Client: Which surface of the target does this binder cover? The target is a toxin of the RelE/ParE family, from a type II toxin-antitoxin system in Hydrogenovibrio, and what I have may be one domain of it. The binder is an 84-residue minibinder.
Target sequence: MLINYSDRAVQDLEKIFAYIARDQKSHAKTFLNNLKNKIELLALFPDMGVECRRKQIPIDGRLLIYEDYLIFYRARGGNILILRVLHASVNIRAWSSIT
Starting binder sequence: NGNGNGDIDNTKFVNAAYAFRRKLARAKSPREARRALRELKRSLRRILRKAPPSQKRELRRMIRRALRAMRREVAKRIREIAAQ

Here is the predicted structure of the unmutated complex.
Amino acid sequence: MLINYSDRAVQDLEKIFAYIARDQKSHAKTFLNNLKNKIELLALFPDMGVECRRKQIPIDGRLLIYEDYLIFYRARGGNILILRVLHASVNIRAWSSIT
Amino acid sequence: NGNGNGDIDNTKFVNAAYAFRRKLARAKSPREARRALRELKRSLRRILRKAPPSQKRELRRMIRRALRAMRREVAKRIREIAAQ
Repeated sequence: MLINYSDRAVQDLEKIFAYIARDQKSHAKTFLNNLKNKIELLALFPDMGVECRRKQIPIDGRLLIYEDYLIFYRARGGNILILRVLHASVNIRAWSSIT
Repeated sequence: NGNGNGDIDNTKFVNAAYAFRRKLARAKSPREARRALRELKRSLRRILRKAPPSQKRELRRMIRRALRAMRREVAKRIREIAAQ
């Protein structure tokens, strides 16, 4: 069972790192490693997040809410693909356009 | 507005599961491995007890699956300890 990050999710994590590193680079590295360790629990609990369709979010996958972060992922056949990692302040309503 | 109660905040569950995984990895005896599971059970029951009623059915299902998987992880860890 593997956890993979999409190219977009990698970019999301890089942006989180850069934002935090403006104040303190060592804190940003520790925080990002901690966040990744928590995301990787999805390998043990793949249905922990809610299906995005139930929340009218136009993403084929699930949403895990951890602290101030929204983790969008897809779980299929024991494989986990992390689609996006966004701070909760990001306006995801722009993606659903109509609710 | 009184309608936005559909989202389960996973923070407490994730933190409990992480603590369990760390304690299980550090266990040096079957007793320590079983204690890690007992502590996880207590945490998950507290999360369920304090959850809004609208979320309890889904949380119960998630907790049952989690505990079934974690019993398997404990058995695996105990076998690893015995093989040292």

Consultant: It covers a mostly greasy groove with polar edges. On the target, Leu41, Leu44, Phe45 and Met48 form one oily stretch, and Leu64, Ile65 and Tyr66 lie along a strand. Asn37, Lys38, Asp47, Lys55 and Glu67 add polarity and charge. The binder meets this surface with an N-terminal loop, its first helix and its third helix. All structures here are computed, and every change in binding is a prediction, not a measurement.

Client: Take a first design with three mutations: tyrosine 18 to leucine in the first helix, proline 30 to alanine in the second, and alanine 69 to glutamine in the third. Is it likely to make the binder stickier toward the target?

Consultant: No, it is likely far less sticky, and the template stays as it is. Tyr18 packs against the target's Asn37, Lys38 and Leu41, while Pro30 and Ala69 have no steady contact. With the mutations, the model finds no clear placement for the binder. Leucine lacks tyrosine's aromatic ring and hydroxyl, which may matter beside this mixed patch, but the three changes can't be separated.

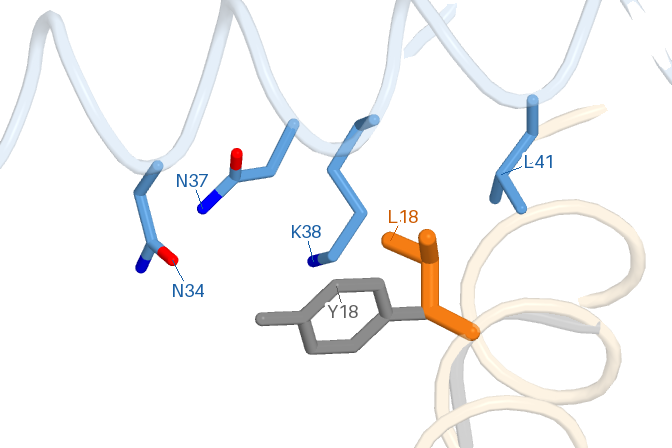
Tyrosine 18 to leucine, laid onto the earlier design's pose, with the old side chain gray, the new one orange and the target's Asn34, Asn37, Lys38 and Leu41 blue. These views use one predicted model apiece and draw its polar contacts as dashes; the description keeps to bonds found in a majority of the models.

Client: Next, aspartate 7 to glutamine in the loop, with threonine 11 to glutamate and arginine 21 to lysine in the first helix. Does this undermine what the template already does well against the target?

Consultant: Yes, it is predicted to undermine it badly, so none of the three is kept. In the template, Asp7 forms a salt bridge with the target's Lys55 and touches Ile65. Thr11 packs on Tyr66 and hydrogen-bonds to the backbone of Glu67, and Arg21 lies against Leu41 and Leu44. The mutated binder has no dependable modelled position. One possible reason is that glutamate 11 brings a second negative charge near Glu67, though the blame can't be assigned.

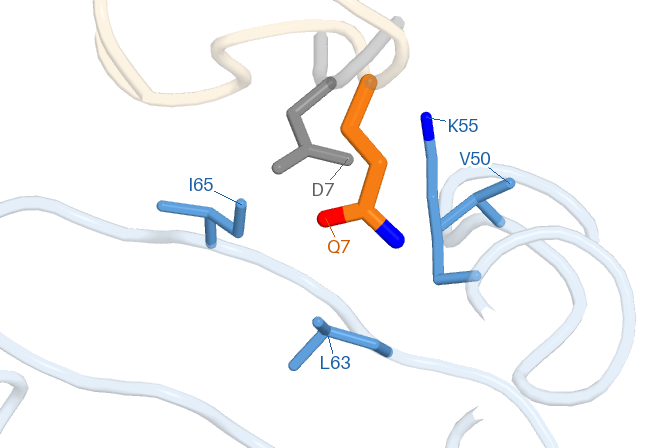
Aspartate 7 to glutamine, laid onto the earlier design's pose, near the target's Val50, Lys55, Leu63 and Ile65.

Client: Now glycine 6 to proline in the loop, tyrosine 18 to glutamine in the first helix and alanine 66 to valine in the third. Should I expect binding to the target to stay intact, or change?

Consultant: Expect a large change for the worse; the template is unchanged. Gly6 uses its backbone to hydrogen-bond to the target's Lys55, Tyr18 packs on Asn37, Lys38 and Leu41, and Ala66 packs on Phe45. No reliable arrangement of the mutated complex emerges. Proline has no backbone N-H to offer and is rigid, which may disturb the loop, but any of the three could be responsible.

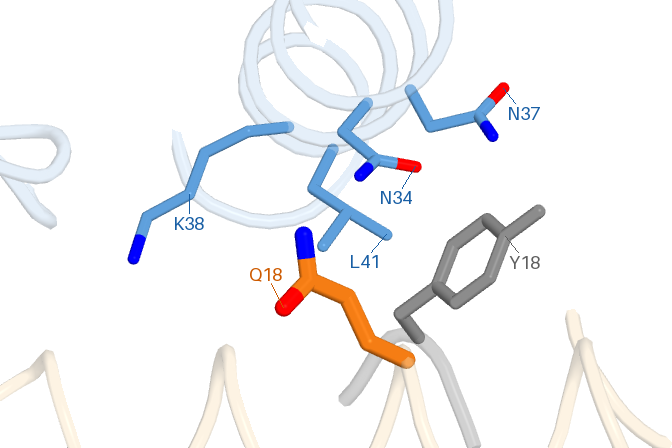
Tyrosine 18 to glutamine, near the target's Asn34, Asn37, Lys38 and Leu41.

Client: What about a single mutation at that loop position, glycine 6 to tryptophan? Is it likely to make the binder stickier toward the target?

Consultant: Yes, likely stickier, by a plain margin. Glycine offers only its backbone hydrogen bond to Lys55. Tryptophan instead packs on the target's Ile57, Leu63, Ile92 and Trp95. A large aromatic side chain probably suits that greasy cluster, which glycine leaves untouched. Trp6 joins the template.

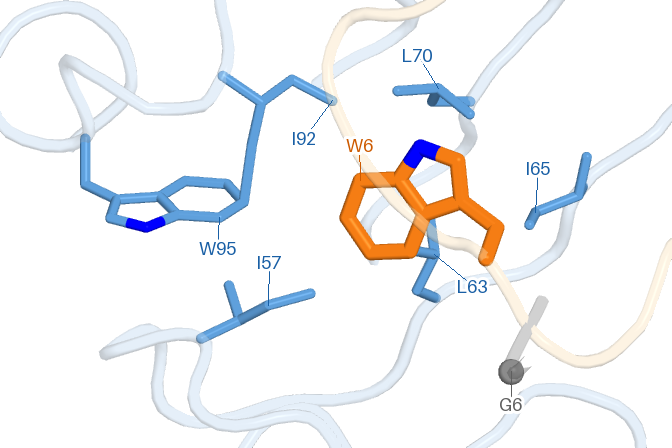
Glycine 6 to tryptophan, with the old binder laid onto the new pose, near the target's Ile57, Leu63, Ile65, Leu70, Ile92 and Trp95.

Client: With Trp6 in place, consider asparagine 15 to valine in the first helix and alanine 66 to isoleucine in the third. Does this pair undermine what the template does well?

Consultant: Yes, the prediction is that it undermines it severely, and both are dropped. Asn15 hydrogen-bonds to the target's Lys38 and Tyr66; Ala66 packs on Phe45. The new pair leaves the model without a trustworthy pose. Valine's side chain can't form hydrogen bonds, a likely cost at position 15, but the extra bulk at 66 may matter just as much.

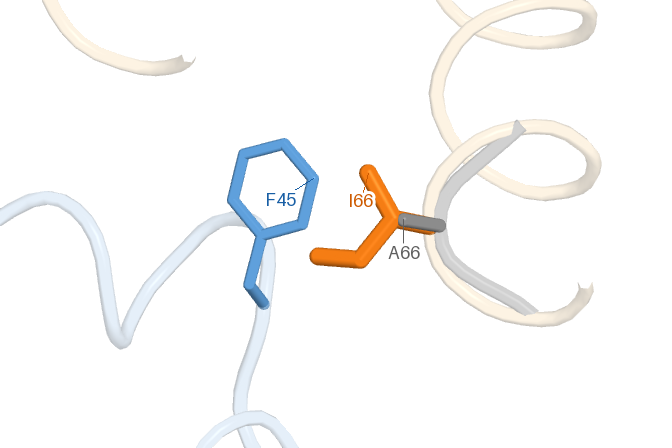
Alanine 66 to isoleucine, laid onto the earlier design's pose, near the target's Phe45.

Client: Then aspartate 7 to tyrosine in the loop, together with alanine 69 to glutamate in the third helix. Will binding to the target stay intact, or change?

Consultant: It is expected to change, much for the worse, so the template holds. Asp7 packs on the target's Lys55 and forms a salt bridge with it; Ala69 only grazes Leu44. After the swap, the binder's modelled position is too uncertain to read. Tyrosine gives up the negative charge facing Lys55, while glutamate puts a charge near a greasy residue. Either could hurt.

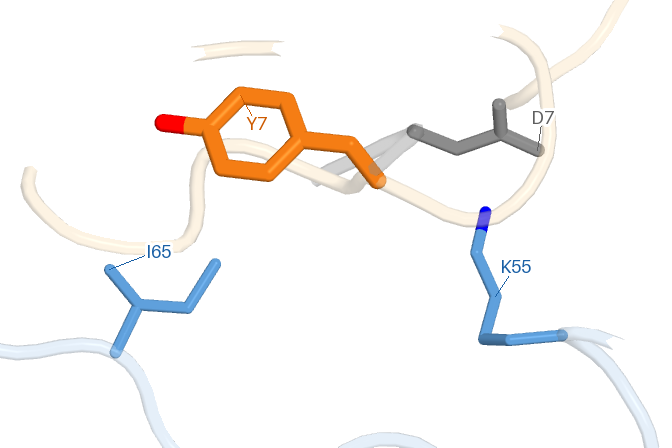
Aspartate 7 to tyrosine, near the target's Lys55 and Ile65.

Client: Let's try one mutation alone, aspartate 9 to phenylalanine in the same loop. Is it likely to make the binder stickier?

Consultant: No, likely far less sticky, and Asp9 stays. This aspartate makes only light contact with the target's Ile65 and Glu67, yet phenylalanine costs the model its clear pose. The contacts don't explain so large a drop. Phenylalanine's bulk may be hard to fit there, but that is a guess.

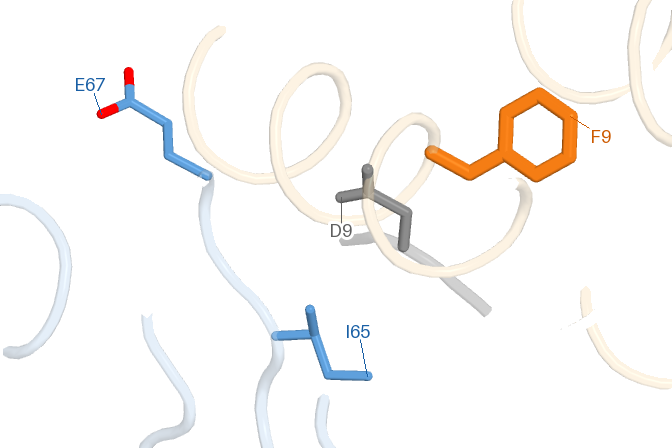
Aspartate 9 to phenylalanine, laid onto the earlier design's pose, near the target's Ile65 and Glu67.

Client: At the very start of the loop, asparagines 1 and 3 both become methionine. Does that undermine what the template does well?

Consultant: No, it is predicted to keep pace, but without a gain the template doesn't change. Residue 1 has no steady contact either way. Asn3 makes a slight contact with the target's Arg93, whereas methionine 3 packs on Leu70 and Ile92. That greasy contact makes chemical sense, yet it adds no predicted advantage.

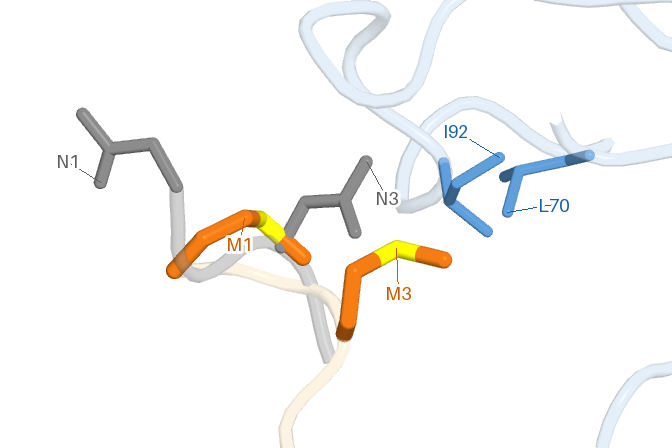
Asparagine 1 to methionine and asparagine 3 to methionine, with the old binder laid onto the new pose, near the target's Leu70 and Ile92.

Client: Now tryptophan 6 to phenylalanine in the loop, with threonine 11 to tyrosine and asparagine 15 to isoleucine in the first helix. Would binding stay intact, or change?

Consultant: It would change, with a large predicted loss, so all three revert. Trp6 packs on the target's Ile57, Leu63, Ile92 and Trp95. Thr11 touches Tyr66 and hydrogen-bonds to Glu67's backbone, and Asn15 hydrogen-bonds to Lys38 and Tyr66. None of this survives in a pose worth trusting. Isoleucine can't replace Asn15's hydrogen bonds, a plausible part of the loss, but the design doesn't isolate it.

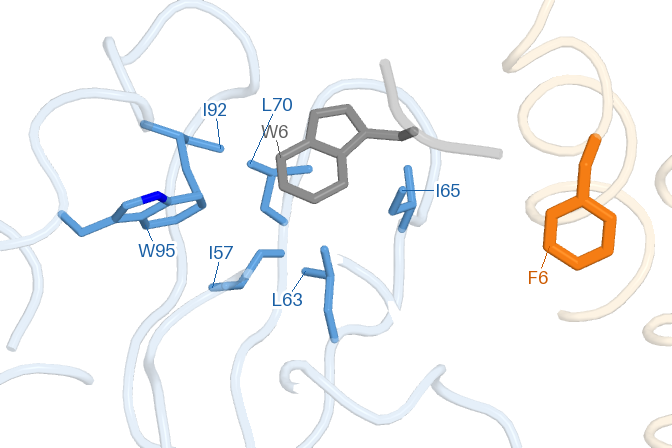
Tryptophan 6 to phenylalanine, laid onto the earlier design's pose, near the target's Ile57, Leu63, Ile65, Leu70, Ile92 and Trp95.

Client: Turning to the third helix, methionine 62 becomes isoleucine and methionine 70 becomes alanine. Is this likely to make the binder stickier?

Consultant: Yes, likely much stickier, and both enter the template. Isoleucine 62 still packs on the target's Met48. Alanine 70 keeps Phe45 but gives up Leu44. Elsewhere, the binder's Phe20 and Ala69 now reach Phe45 and Glu58 reaches Val50, while Phe13 lets go of Phe45. Perhaps the smaller alanine leaves room for neighbours around Phe45, but the two mutations' shares are unknown.

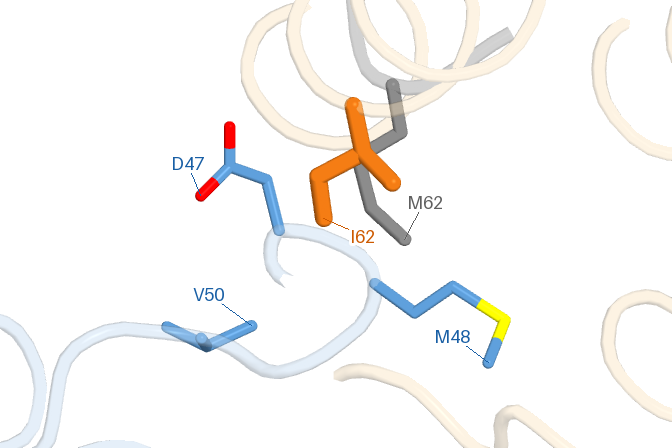
Methionine 62 to isoleucine, near the target's Asp47, Met48 and Val50.

Client: On that template, aspartate 7 to tyrosine returns, now with alanine 17 to leucine in the first helix. Does the pair undermine what is already working?

Consultant: No, it is predicted to keep pace, and the template stays put. Tyrosine 7 swaps the salt bridge with the target's Lys55 for packing on Ile65. Leucine 17 stays on Phe45, as alanine did. Tyr18 gains Asn37, but Ala70 loses Phe45 and Glu73 loses Leu44. These gains and losses may roughly cancel.

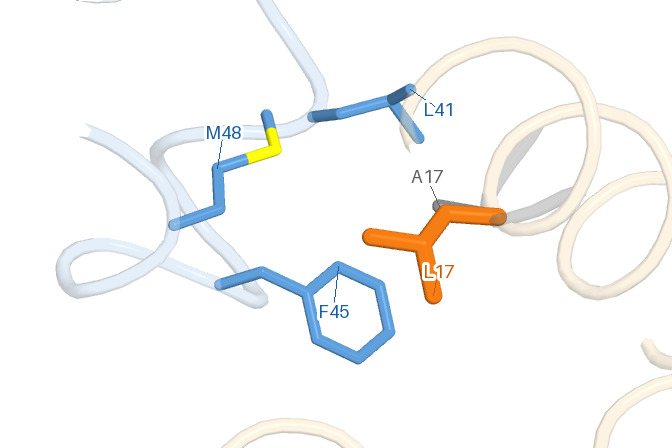
Alanine 17 to leucine, near the target's Leu41, Phe45 and Met48.

Client: Next, a lone mutation in the first helix, phenylalanine 13 to aspartate. Should I expect binding to stay intact, or change?

Consultant: Expect it to change, far for the worse; Phe13 is retained. Phe13 packs on the target's Met48, and with aspartate the predicted complex loses its definition. A negative charge is a poor match for greasy Met48, which probably accounts for much of the drop. Here the mutation stands alone, so the loss is its own.

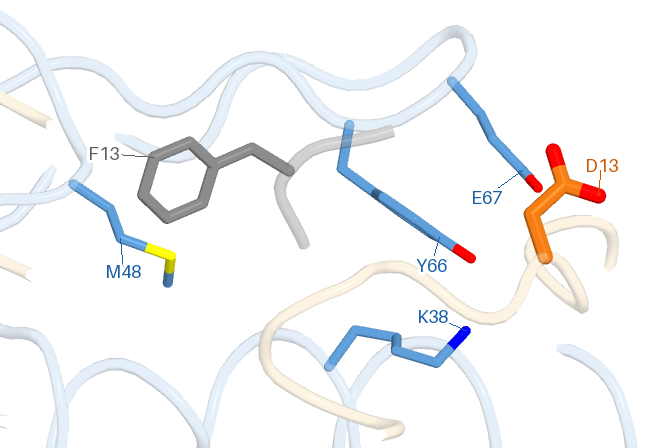
Phenylalanine 13 to aspartate, laid onto the earlier design's pose, near the target's Lys38, Met48, Tyr66 and Glu67.

Client: Suppose tryptophan 6 goes back to glycine while alanine 17 becomes leucine. Is that likely to make the binder stickier?

Consultant: No, likely unchanged, so the template keeps Trp6 and Ala17. Trp6 packs on the target's Ile57, Leu63, Ile65 and Ile92; glycine leaves only a faint contact with Lys55. Leucine 17 holds Phe45, Asp7 picks up Ile65 and Tyr18 picks up Asn37. Those may offset the lost aromatic packing, but the contacts don't settle it.

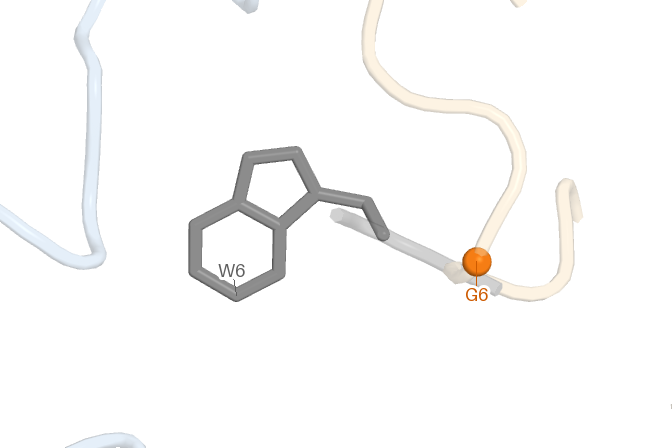
Tryptophan 6 to glycine, with the old binder laid onto the new pose; no target residue is close enough to be drawn.

Client: Now phenylalanine 13 to leucine and alanine 17 to leucine in the first helix, plus arginine 65 to serine in the third. Does this undermine the template's strengths?

Consultant: No, it is predicted to build on them, by a plain margin, and all three are carried forward. Leucine 13 only skims the target's Met48, but leucine 17 packs on both Phe45 and Met48. Arg65 packs on Asp47 yet sits near Arg62, a like charge; serine 65 hydrogen-bonds to Asp47 instead. Relief from that repulsion may help, though the gain belongs to the trio.

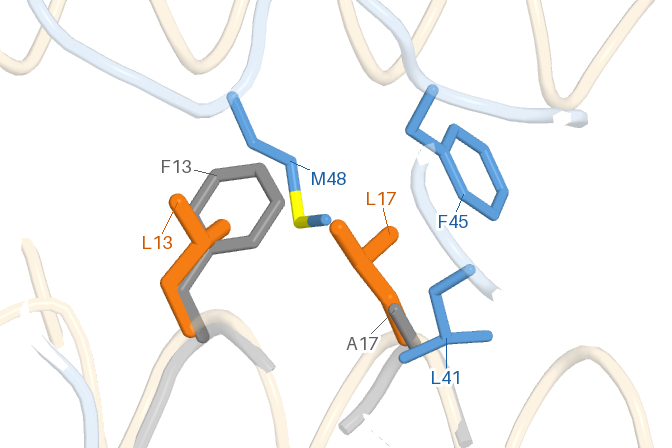
Alanine 17 to leucine and phenylalanine 13 to leucine, near the target's Leu41, Phe45 and Met48.

Client: From there, asparagine 10 to valine in the loop, with asparagine 15 to aspartate and tyrosine 18 to serine in the first helix. Would binding stay intact, or change?

Consultant: It would change for the worse, by a plain predicted margin, and the template stands. Asn10 hydrogen-bonds to the target's Ile65 through both backbone and side chain; valine keeps only packing on Leu64. Aspartate 15 gains a salt bridge with Lys38 and still hydrogen-bonds to Tyr66. Serine 18 touches Lys38 but loses Asn37 and Leu41. The new salt bridge evidently doesn't cover the combined losses.

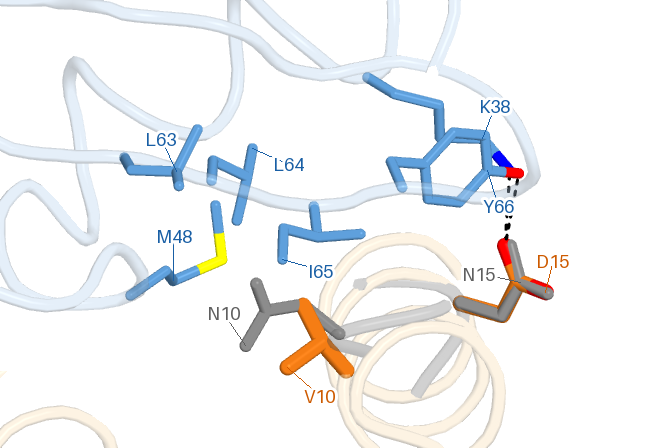
Asparagine 10 to valine and asparagine 15 to aspartate, near the target's Lys38, Met48, Leu63, Leu64, Ile65 and Tyr66.

Client: And aspartate 9 to serine in the loop, with leucine 17 to lysine in the first helix? Is that likely to make the binder stickier?

Consultant: No, likely far less sticky, and neither is kept. Asp9 barely meets the target's Ile65, while Leu17 packs on Phe45 and Met48. The mutated binder has no settled place in the model. Lysine's positive charge suits that oily pair poorly, a probable factor, but serine 9 changes too.

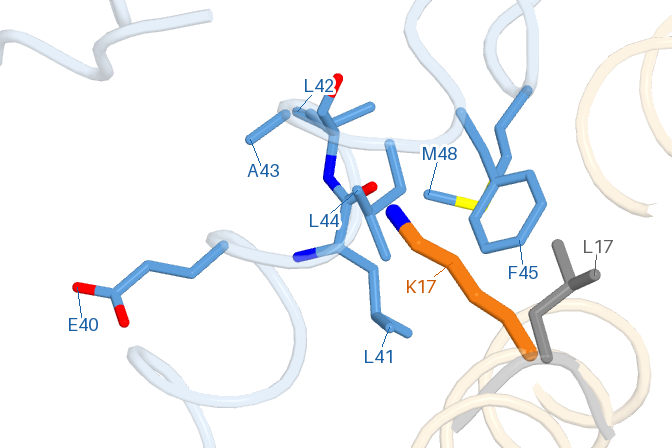
Leucine 17 to lysine, laid onto the earlier design's pose, near the target's Glu40, Leu41, Leu42, Ala43, Leu44, Phe45 and Met48.

Client: Which design is the best overall, then?

Consultant: The template as it now stands, predicted to bind far better than the start. It carries Trp6, Leu13, Leu17, Ile62, Ser65 and Ala70.
Final binder sequence: NGNGNWDIDNTKLVNALYAFRRKLARAKSPREARRALRELKRSLRRILRKAPPSQKRELRRIIRSALRAARREVAKRIREIAAQ

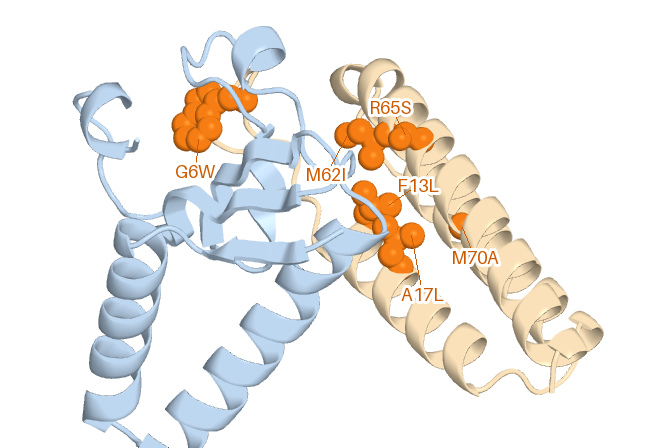
The whole final complex, with the target pale blue, the binder pale orange and the side chains that differ from the start shown as orange spheres.

Client: What does this target want from a binder?

Consultant: The predictions favor greasy side chains of the right size over the target's Phe45 and Met48: leucine at 17, isoleucine at 62, and small alanines at 69 and 70. Position 13 tolerates phenylalanine or leucine, but not aspartate. At position 6, tryptophan helps the starting design, though its later swap to glycine, made alongside leucine 17, costs nothing overall.

The polar contacts look worth keeping: Asn10 on Ile65, Thr11 on Glu67's backbone, Asn15 on Lys38 and Tyr66, and serine 65 on Asp47. Tyr18 suits the patch of Asn37, Lys38 and Leu41; every design that replaces it is predicted to do worse, though always with other mutations present.

Avoid phenylalanine at 9, which fails on its own. Be wary of charge at 17 or 69 and of added bulk at 66, where the evidence comes only from combinations. Position 7 is less clear: tyrosine appears in one design that falls far behind and in another that keeps pace.